Researcher: The target is a RimJ/RimL family N-acetyltransferase from Micrococcales, and the binder is an antibody Fv, numbered sequentially along each chain.

Target sequence: MTVTLVRLDLAGPDREALVALLSENAWPFHVDPRPTRRQAEEAVDAGAWGDEDHAAYWIDDDAHGRVGVVRLEDLTDPTPLFDLRVAEPFRGRGLGAEILTSLTRLVFETMPAVDRLEGQTREDNLPMLRTFRRAGWVKEAHYRRGWPVEGGEPLASVAYAILRQDWEDGTVTPVPWED

Starting design: VH: DVQLQESGPSLVKPSQTLSLTCSVTGDSITSHFWSWIRKFPGNRLEYMGYVISSDYERYNPSLKSRISITRDTSKNQYYLDLNSVTTEDTATYYCANDDLDYWGQGTLVTVSA VL: DIVLTQSPATLSVTPGNSVSLSCRASQSVTELLHWYQQKSHESPRLLIKYASNRESGIPSRFRGRGRGTRFRLSINSVETEDFGMYFCQQDDGQFLTFGGGTKLEIK

Predicted complex (target, then binder):
């Protein structure tokens, strides 16, 4: 009945499963939207999906099975970033908010040094912007032309974050933009 | 095809709790999160709140602690409880999915002495 | 709270003519603005998502435009089936809100 986040074991069969996921889907709102199998293998072998600064988790849904992967980055920082990848068949099903609330719970319950969790997306990824807001995250930045686009003009990167204190209290502290 | 159906009393007395059920067919309620919306006389729509999981729900601040939205995955249903109603809570109540592209038929609830 | 102000409140039109409905937000909602139609005795029907994206099955005579605080829904060559209420809805603030609606009626 819920989303479960299962740590990847990249020394076992999860390496091949991750390479397949990354290379067999299009990722229209990622910097590398169509990685080749070789590119995916190189990224995994370089530690981009698991090392002291990165952790990756399968996203298992009771109703749909394994729907994607989420990666945490900058784990040695009080503000990790996440990278969410839902496989093409499972997009547009409203899973994003539940995944994000489950990820937030995982991070704040198991990583006591983490004070906030941050995500960034391209300004035109409107479903993801909505997902952030529905999960109680707050917009903190608009980076003009910060997202390269192959074959086009750069777009803005926008950043959303959730604070540990807000998560614990069930509150939404606004950003003080006017200073 | 996803279908939603509201059910519950059409008449509630002031100070009582208004309780409504939304029955969902054509998909599991664990695949989305689910909303309640009401339409007042005079055609004003108000988003009441939503539930994502047993641990995460959000409510319209105007309803404060009067509102509760819960779900029962074994029945594929979710529920609205609105406490301490007044005549100003008279409205047509709708259930809807997260994208608000699937709506129930709506049920008129009158709050009257 | 983000207030959405729709104008006009009522719009009378002869079928075949084109109309434009306005929705103004009290603060920027970026493109997180959606349009709904509600005919008598029916539930709301989503027409346009994200300011300009028509939902599947919505006729091309419906067109949404706008970003930030100013949005418009255009109906080119109104048909008799188009009469009813139209609502905008924002999904950018801490809690989502609807506009007050525009009634489209036969002249």
């Amino acid at each position: 009945m819920t989303v479960t986040l299962v740590r990847l074991d990249l020394a076992g069969p999860d390496r091949e499963a991750l390479v397949a996921l990354l290379s067999e889907n299009a990722w229209p709102f990622h910097v590398d939207p169509r990685p080749t199998r070789r590119q995916a293998e190189e990224a995994v072998d370089a530690g981009a999906w698991g090392d002291e600064d990165h952790a990756a988790y399968w996203i298992d849904d009771d109703a749909h099975g394994r729907v994607g992967v989420v990666r945490l980055e900058d784990l040695t920082d009080p503000t990790p970033l996440f990278d969410l990848r839902v496989a093409e068949p499972f997009r547009g099903r409203g899973l994003g908010a539940e995944i994000l609330t489950s990820l937030t719970r995982l991070v704040f319950e198991t990583m006591p040094a983490v004070d906030r969790l941050e995500g960034q997306t391209r300004e035109d990824n409107l479903p993801m912007l909505r997902t952030f807001r529905r999960a109680g995250w707050v917009k903190e930045a608009h980076y003009r032309r910060g997202w390269p686009v192959e074959g086009g003009e750069p777009l803005a990167s926008v950043a959303y974050a959730i604070l540990r204190q807000d998560w614990e209290d069930g509150t939404v502290t606004p950003v003080p933009w006017e200073d | 095809d996803v279908q939603l159906q509201e059910s519950g009393p059409s008449l509630v007395k002031p100070s009582q709790t208004l309780s409504l059920t939304c029955s969902v067919t054509g998909d599991s309620i664990t695949s989305h999160f689910w909303s309640w919306i009401r339409k007042f006389p005079g055609n004003r729509l108000e988003y009441m709140g939503y539930v994502i999981s047993s641990d995460y729900e959000r409510y319209n601040p105007s309803l404060k602690s009067r509102i509760s939205i819960t779900r029962d995955t074994s029945k594929n249903q979710y529920y609205l409880d609105l406490n301490s109603v007044t005549t100003e809570d008279t409205a047509t109540y709708y259930c809807a999915n997260d994208d608000l592209d699937y709506w129930g038929q709506g049920t008129l609830v009158t709050v009257s002495a | 709270d983000i207030v959405l102000t729709q104008s006009p409140a009522t719009l009378s039109v002869t079928p075949g003519n084109s109309v434009s409905l306005s929705c103004r937000a009290s603060q920027s909602v970026t493109e997180l603005l959606h349009w709904y139609q509600q005919k008598s005795h029916e539930s709301p029907r989503l027409l346009i998502k994200y300011a300009s994206n028509r939902e599947s099955g919505i006729p091309s005579r419906f067109r949404g435009r706008g970003r930030g605080t100013r949005f418009r829904l255009s109906i080119n060559s109104v048909e008799t089936e188009d009469f009813g209420m139209y609502f905008c809805q924002q999904d950018d603030g801490q809690f989502l809100t609807f506009g007050g609606g525009t009634k489209l009626e036969i002249k």

How does it sit?

Modeller: Every structure and outcome here is computed, and no binding has been measured. The antibody gathers around target arginines R130, R133 and R134. Heavy-chain D99 and light-chain D91 and D92 form salt bridges to that patch, while heavy-chain F33 and Y50 lie against target R134. Heavy-chain I52 and Y56 cover the target helix around A97 and T101, and light-chain E31, L32 and Y50 meet target L126.

Researcher: With heavy-chain D98→T and light-chain D92→R, would you call the result a stronger or weaker binder?

Modeller: Much weaker, by prediction. Heavy-chain D98 hydrogen-bonds through backbone to target R130 and R134, and light-chain D92 pairs with target R133. The mutant has no reliable placement. Removing acids and adding arginine beside a positive patch plausibly causes repulsion.

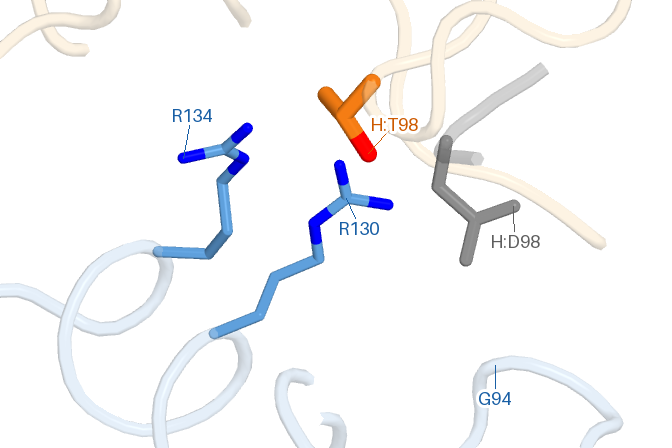
Heavy-chain D98→T beside target G94, R130 and R134, with the old side chain gray, the new one orange and target residues blue. These views use one predicted model apiece and draw its polar contacts as dashes; the discussion ignores those that don't recur across predictions.

Researcher: I only have budget for improvements. Does heavy-chain I52→R and Y56→R with light-chain Y50→D qualify?

Modeller: It doesn't; predicted binding falls sharply. The original side chains rest against target A97, T101 and P127 respectively, among others. Charged replacements probably suit these partly nonpolar surfaces poorly, though their contacts are too uncertain to describe.

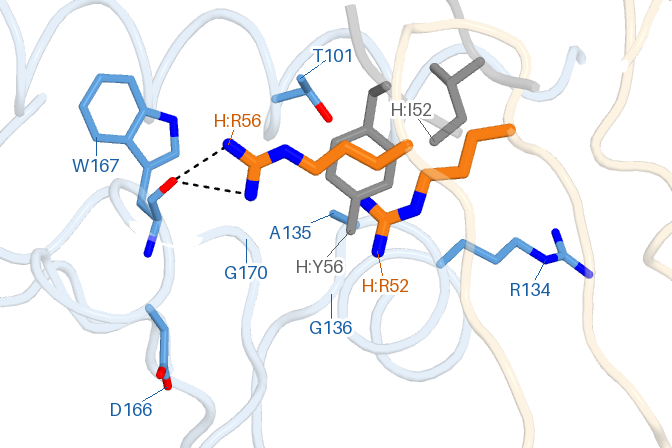
Heavy-chain I52→R and Y56→R with target residues including T101, R134, A135 and G136.

Researcher: With heavy-chain Y50→L and L100→I, does the binder become less sticky?

Modeller: Yes, far less sticky in the model, with no dependable pose. Leucine lacks the ring that heavy-chain Y50 lays against target R134 and the hydroxyl that can bond to its backbone. Heavy-chain L100 has no consistent target contact, so I suspect the tyrosine loss, though it isn't isolated.

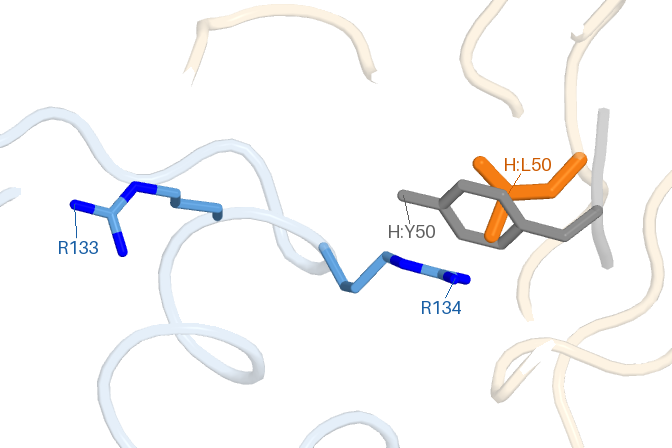
Heavy-chain Y50→L beside target R133 and R134.

Researcher: Would heavy-chain I52→R with Y56→F help or hurt?

Modeller: Hurt, and badly, the prediction says. Arginine puts a long, charged side chain where isoleucine meets target A97 and E98. Phenylalanine gives up the hydroxyl bonding to the backbone of target A135 and G136. The mutant finds no convincing position, and either mutation could be responsible.

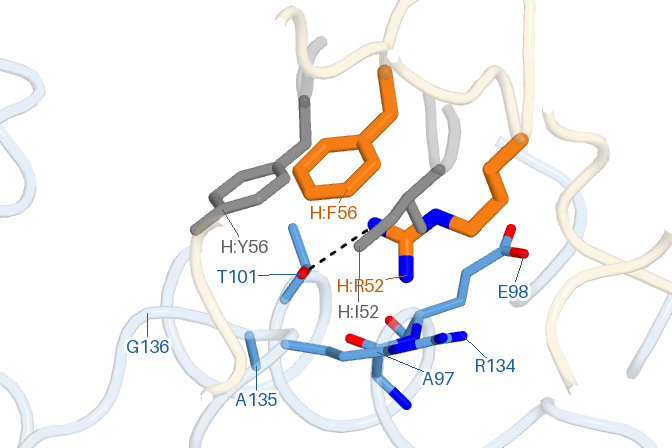
Heavy-chain I52→R and Y56→F with target A97, E98, T101 and R134 to G136.

Researcher: What is the expected binding consequence of heavy-chain Y50→E and R58→I with light-chain L32→F?

Modeller: Decline. It is a large one, leaving the pose unresolved. The heavy-chain mutations remove a ring from target R134 and a hydrogen-bond donor from the backbone of target R133, while the light-chain mutation adds bulk by target L126. Offering the arginines another acid apparently doesn't compensate.

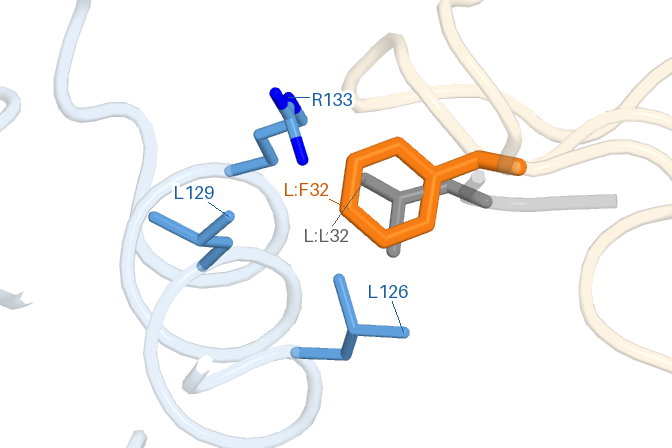
Light-chain L32→F beside target L126, L129 and R133.

Researcher: Does heavy-chain F33→Y with Y56→Q compromise binding relative to the incumbent?

Modeller: Yes, predicted binding is weaker, so the starting design remains the incumbent. Tyrosine adds a hydroxyl to a ring touching target A97 and R134, and glutamine removes the ring covering target T101 and A135. Extra polarity may be unwelcome, but there is no trustworthy pose to confirm that.

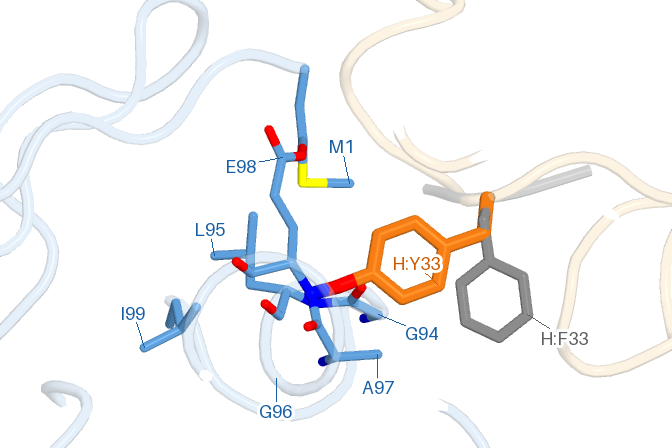
Heavy-chain F33→Y with target M1 and G94 to I99.

Researcher: Would heavy-chain Y56→F with D99→P make a stronger or weaker binder?

Modeller: Stronger, as modelled, and both carry forward. Phenylalanine loses the tyrosine's hydrogen bonds but still covers target T101 and A135, suggesting the ring matters more. Proline rests against target R130, whose salt bridge passes to heavy-chain D98 as that residue loses its backbone bonds. Heavy-chain R71 also pairs with target E98. Neither mutation earns sole credit, but heavy-chain I52→R now looks the likelier culprit in the earlier pairing with this phenylalanine.

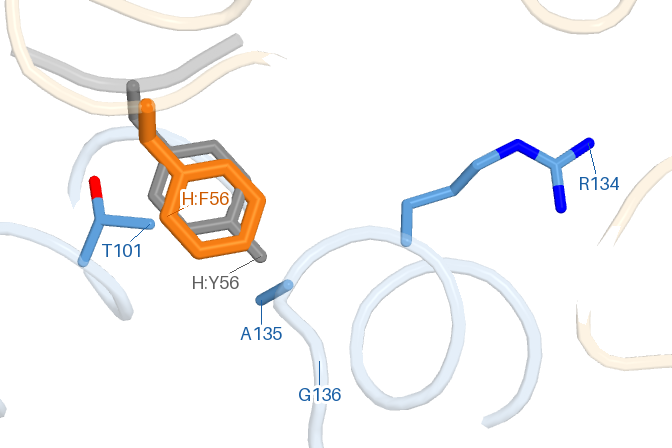
Heavy-chain Y56→F beside target T101, R134, A135 and G136.

Researcher: Does heavy-chain I52→F with light-chain L96→E qualify for my budget?

Modeller: It doesn't; computed binding goes down. Phenylalanine keeps isoleucine's contacts with target A97 and T101, and glutamate replaces leucine's packing against target R134 with a salt bridge. However, heavy-chain F56 leaves target T101, and heavy-chain R71 loses target E98. The larger ring may crowd its neighbours, or burying the acid may cost more than it returns.

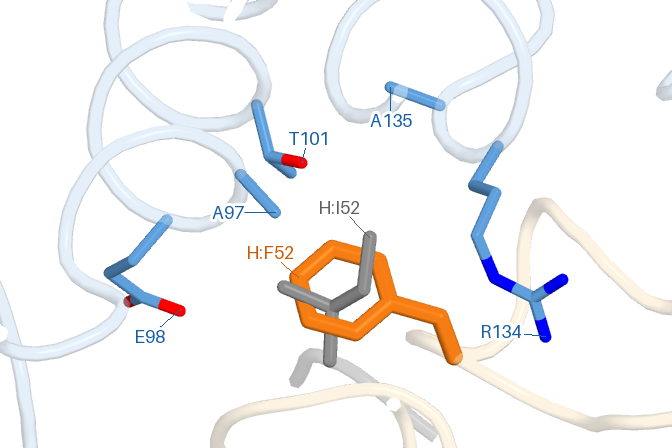
Heavy-chain I52→F among target A97, E98, T101, R134 and A135.

Researcher: Does light-chain D92→L make the binder less sticky?

Modeller: No, it is predicted to be stickier and becomes the incumbent. By now the aspartate only grazes target R133, whereas the leucine residue makes a backbone hydrogen bond with it. Heavy-chain S31 loses its bond to target G94. A backbone bond doesn't require leucine, so the benefit may come from shedding an underused charge or settling the loop.

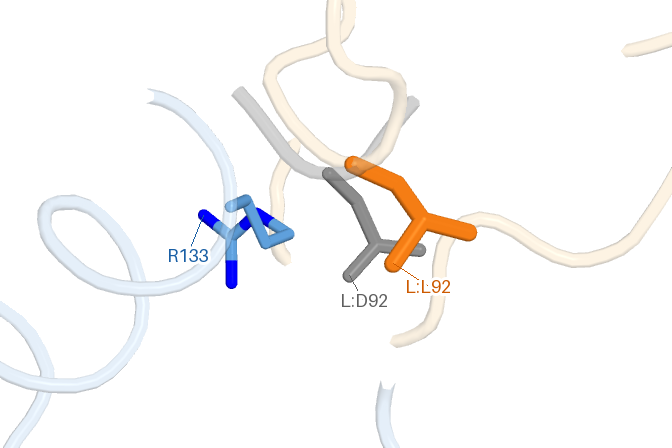
Light-chain D92→L beside target R133.

Researcher: Would heavy-chain T30→S and H32→F with light-chain L32→F help or hurt?

Modeller: Help, in the prediction, and all are kept. Serine trades contact with target M1 for T2 and hydrogen-bonds to target D61. Heavy-chain F32 lies against target R93 and G94, which histidine hardly reaches. Light-chain F32 spans target L126, L129 and R133, where leucine only skims R133. The rings plausibly fill loose spaces, although the credit is shared. Heavy-chain D27, S31 and Y47 also gain hydrogen bonds, while light-chain D91 loses its salt bridge to target R134.

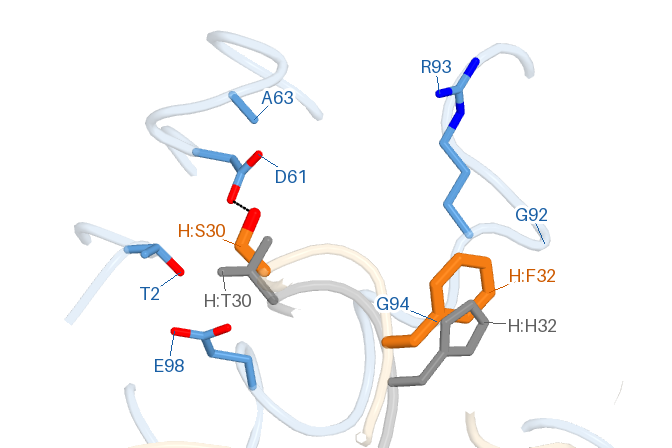
Heavy-chain T30→S and H32→F with target residues including T2, D61, R93 and G94.

Researcher: Give me a verdict on the predicted effect of heavy-chain Y50→W with light-chain F32→Y.

Modeller: Decline. It is steep, and the antibody shifts. Tryptophan still touches target R134 but loses the bond to its backbone. The new tyrosine keeps target R133 and bonds to target Y160, yet leaves the nonpolar L126 and L129. Heavy-chain D27 and S30 lose their hydrogen bonds too, so the larger side chains may be displacing the whole interface.

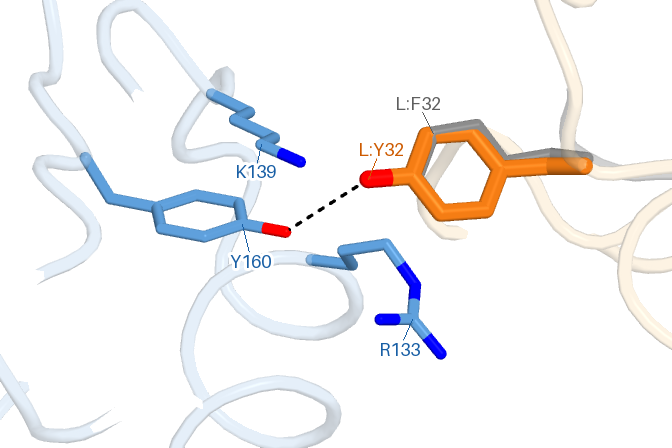
Light-chain F32→Y with target R133, K139 and Y160, the old binder laid onto the new pose.

Researcher: Does heavy-chain F33→P with S53→N compromise binding relative to the incumbent?

Modeller: No, it's a predicted improvement, and both carry forward. Proline retains the ring's contact with target A97 but gives up R134. Where serine only brushes target T101, the longer asparagine hydrogen-bonds to it and reaches target M1. Heavy-chain P99 also regains contact with target R130. Better reach and a stiffer loop could each contribute.

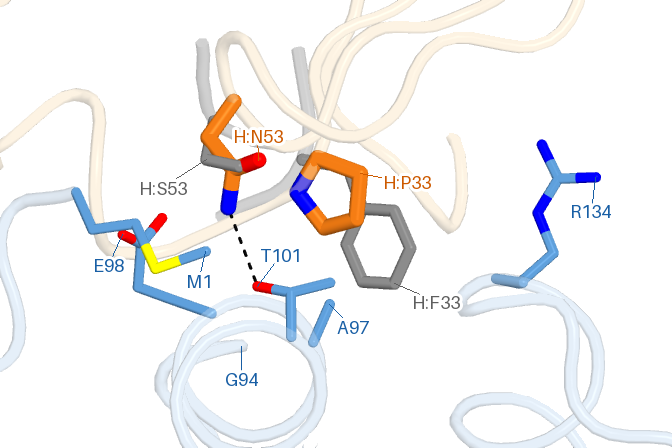
Heavy-chain F33→P and S53→N with target residues including M1, A97, T101 and R134.

Researcher: With heavy-chain S28→L, is the binder stronger or weaker?

Modeller: Weaker, by computation. Serine sits at the fringe of target A63 and H64. Leucine makes firmer contact with A63, but heavy-chain D27, S30 and S31 lose their hydrogen bonds to target H64, D61 and G94. The added bulk seems to disturb the loop.

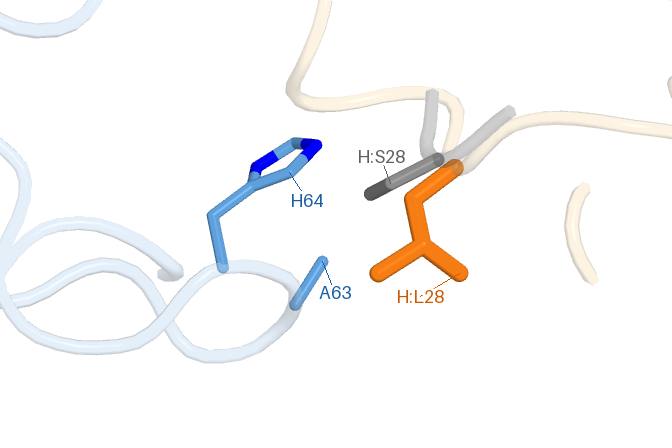
Heavy-chain S28→L beside target A63 and H64.

Researcher: Does heavy-chain S30→T earn a place in my budget?

Modeller: It doesn't; expected binding goes down. Threonine keeps serine's contacts with target T2 and D61 and adds M1, while heavy-chain D27 gains a salt bridge to target R93. The contacts don't explain the decline, but this lone mutation supports keeping serine.

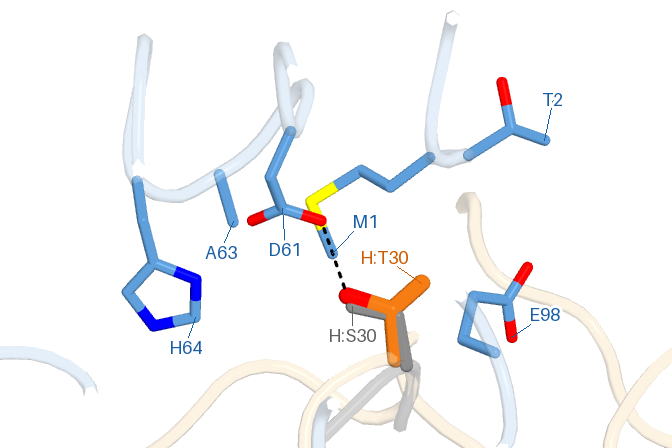
Heavy-chain S30→T with target residues including M1, T2 and D61.

Researcher: With heavy-chain R58→S and D98→F plus light-chain D91→E, does the binder become less sticky?

Modeller: Yes, far less in the prediction, with no settled pose. Heavy-chain R58 is peripheral in the incumbent, but heavy-chain D98 forms salt bridges with target R130 and R134, and light-chain D91 with R130. Removing one acid and lengthening the other probably disrupts that arrangement.

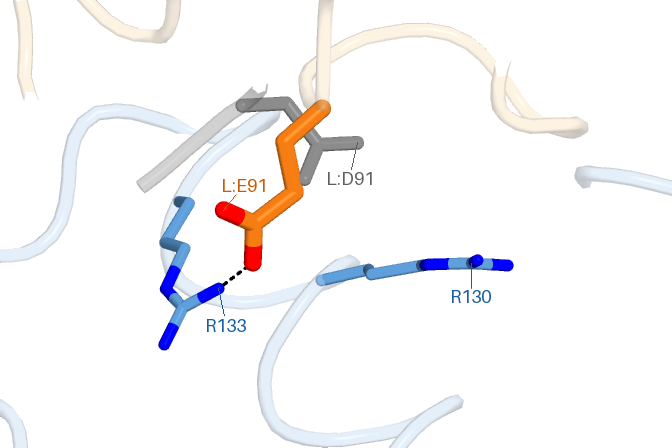
Light-chain D91→E beside target R130 and R133.

Researcher: Which design is best overall?

Modeller: The incumbent, carrying heavy-chain T30→S, H32→F, F33→P, S53→N, Y56→F and D99→P with light-chain L32→F and D92→L. It is predicted to bind far better than the start, with a confidently modelled interface.

Final design: VH: DVQLQESGPSLVKPSQTLSLTCSVTGDSISSFPWSWIRKFPGNRLEYMGYVINSDFERYNPSLKSRISITRDTSKNQYYLDLNSVTTEDTATYYCANDPLDYWGQGTLVTVSA VL: DIVLTQSPATLSVTPGNSVSLSCRASQSVTEFLHWYQQKSHESPRLLIKYASNRESGIPSRFRGRGRGTRFRLSINSVETEDFGMYFCQQDLGQFLTFGGGTKLEIK

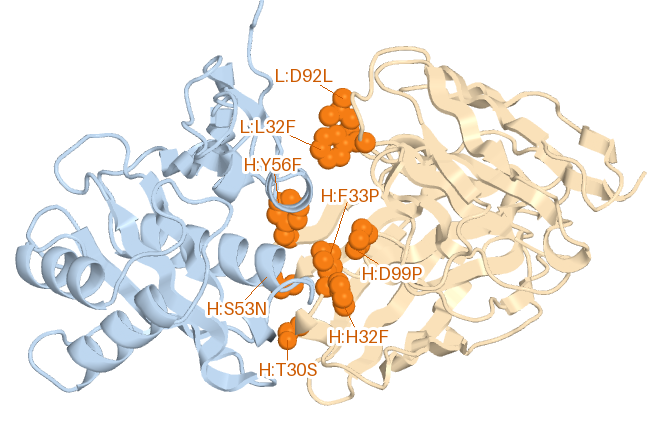
The whole final complex, with the target pale blue, the binder pale orange and side chains that differ from the start as orange spheres.

Researcher: What does this target want from a binder?

Modeller: The predictions favor meeting target R130, R133 and R134 with both charge and packing: aspartates at heavy-chain 98 and light-chain 91, tyrosine at heavy-chain 50 and leucine at light-chain 96. Not every nearby acid is needed, since proline serves at heavy-chain 99 and leucine at light-chain 92.

Around that core, they favor phenylalanine at light-chain 32 against target L126 and L129, at heavy-chain 32 against target R93 and G94, and at heavy-chain 56 against target A135. Heavy-chain P33, I52 and N53 suit the target helix at A97 and T101, and small serines suit heavy-chain 28 and 30.

They disfavor arginine or a ring at heavy-chain 52, flexible polar side chains at heavy-chain 56, and replacing heavy-chain Y50 or D98. Most of these preferences are inferred from combined mutations; only those at light-chain 92 and heavy-chain 28 and 30 rest on single changes.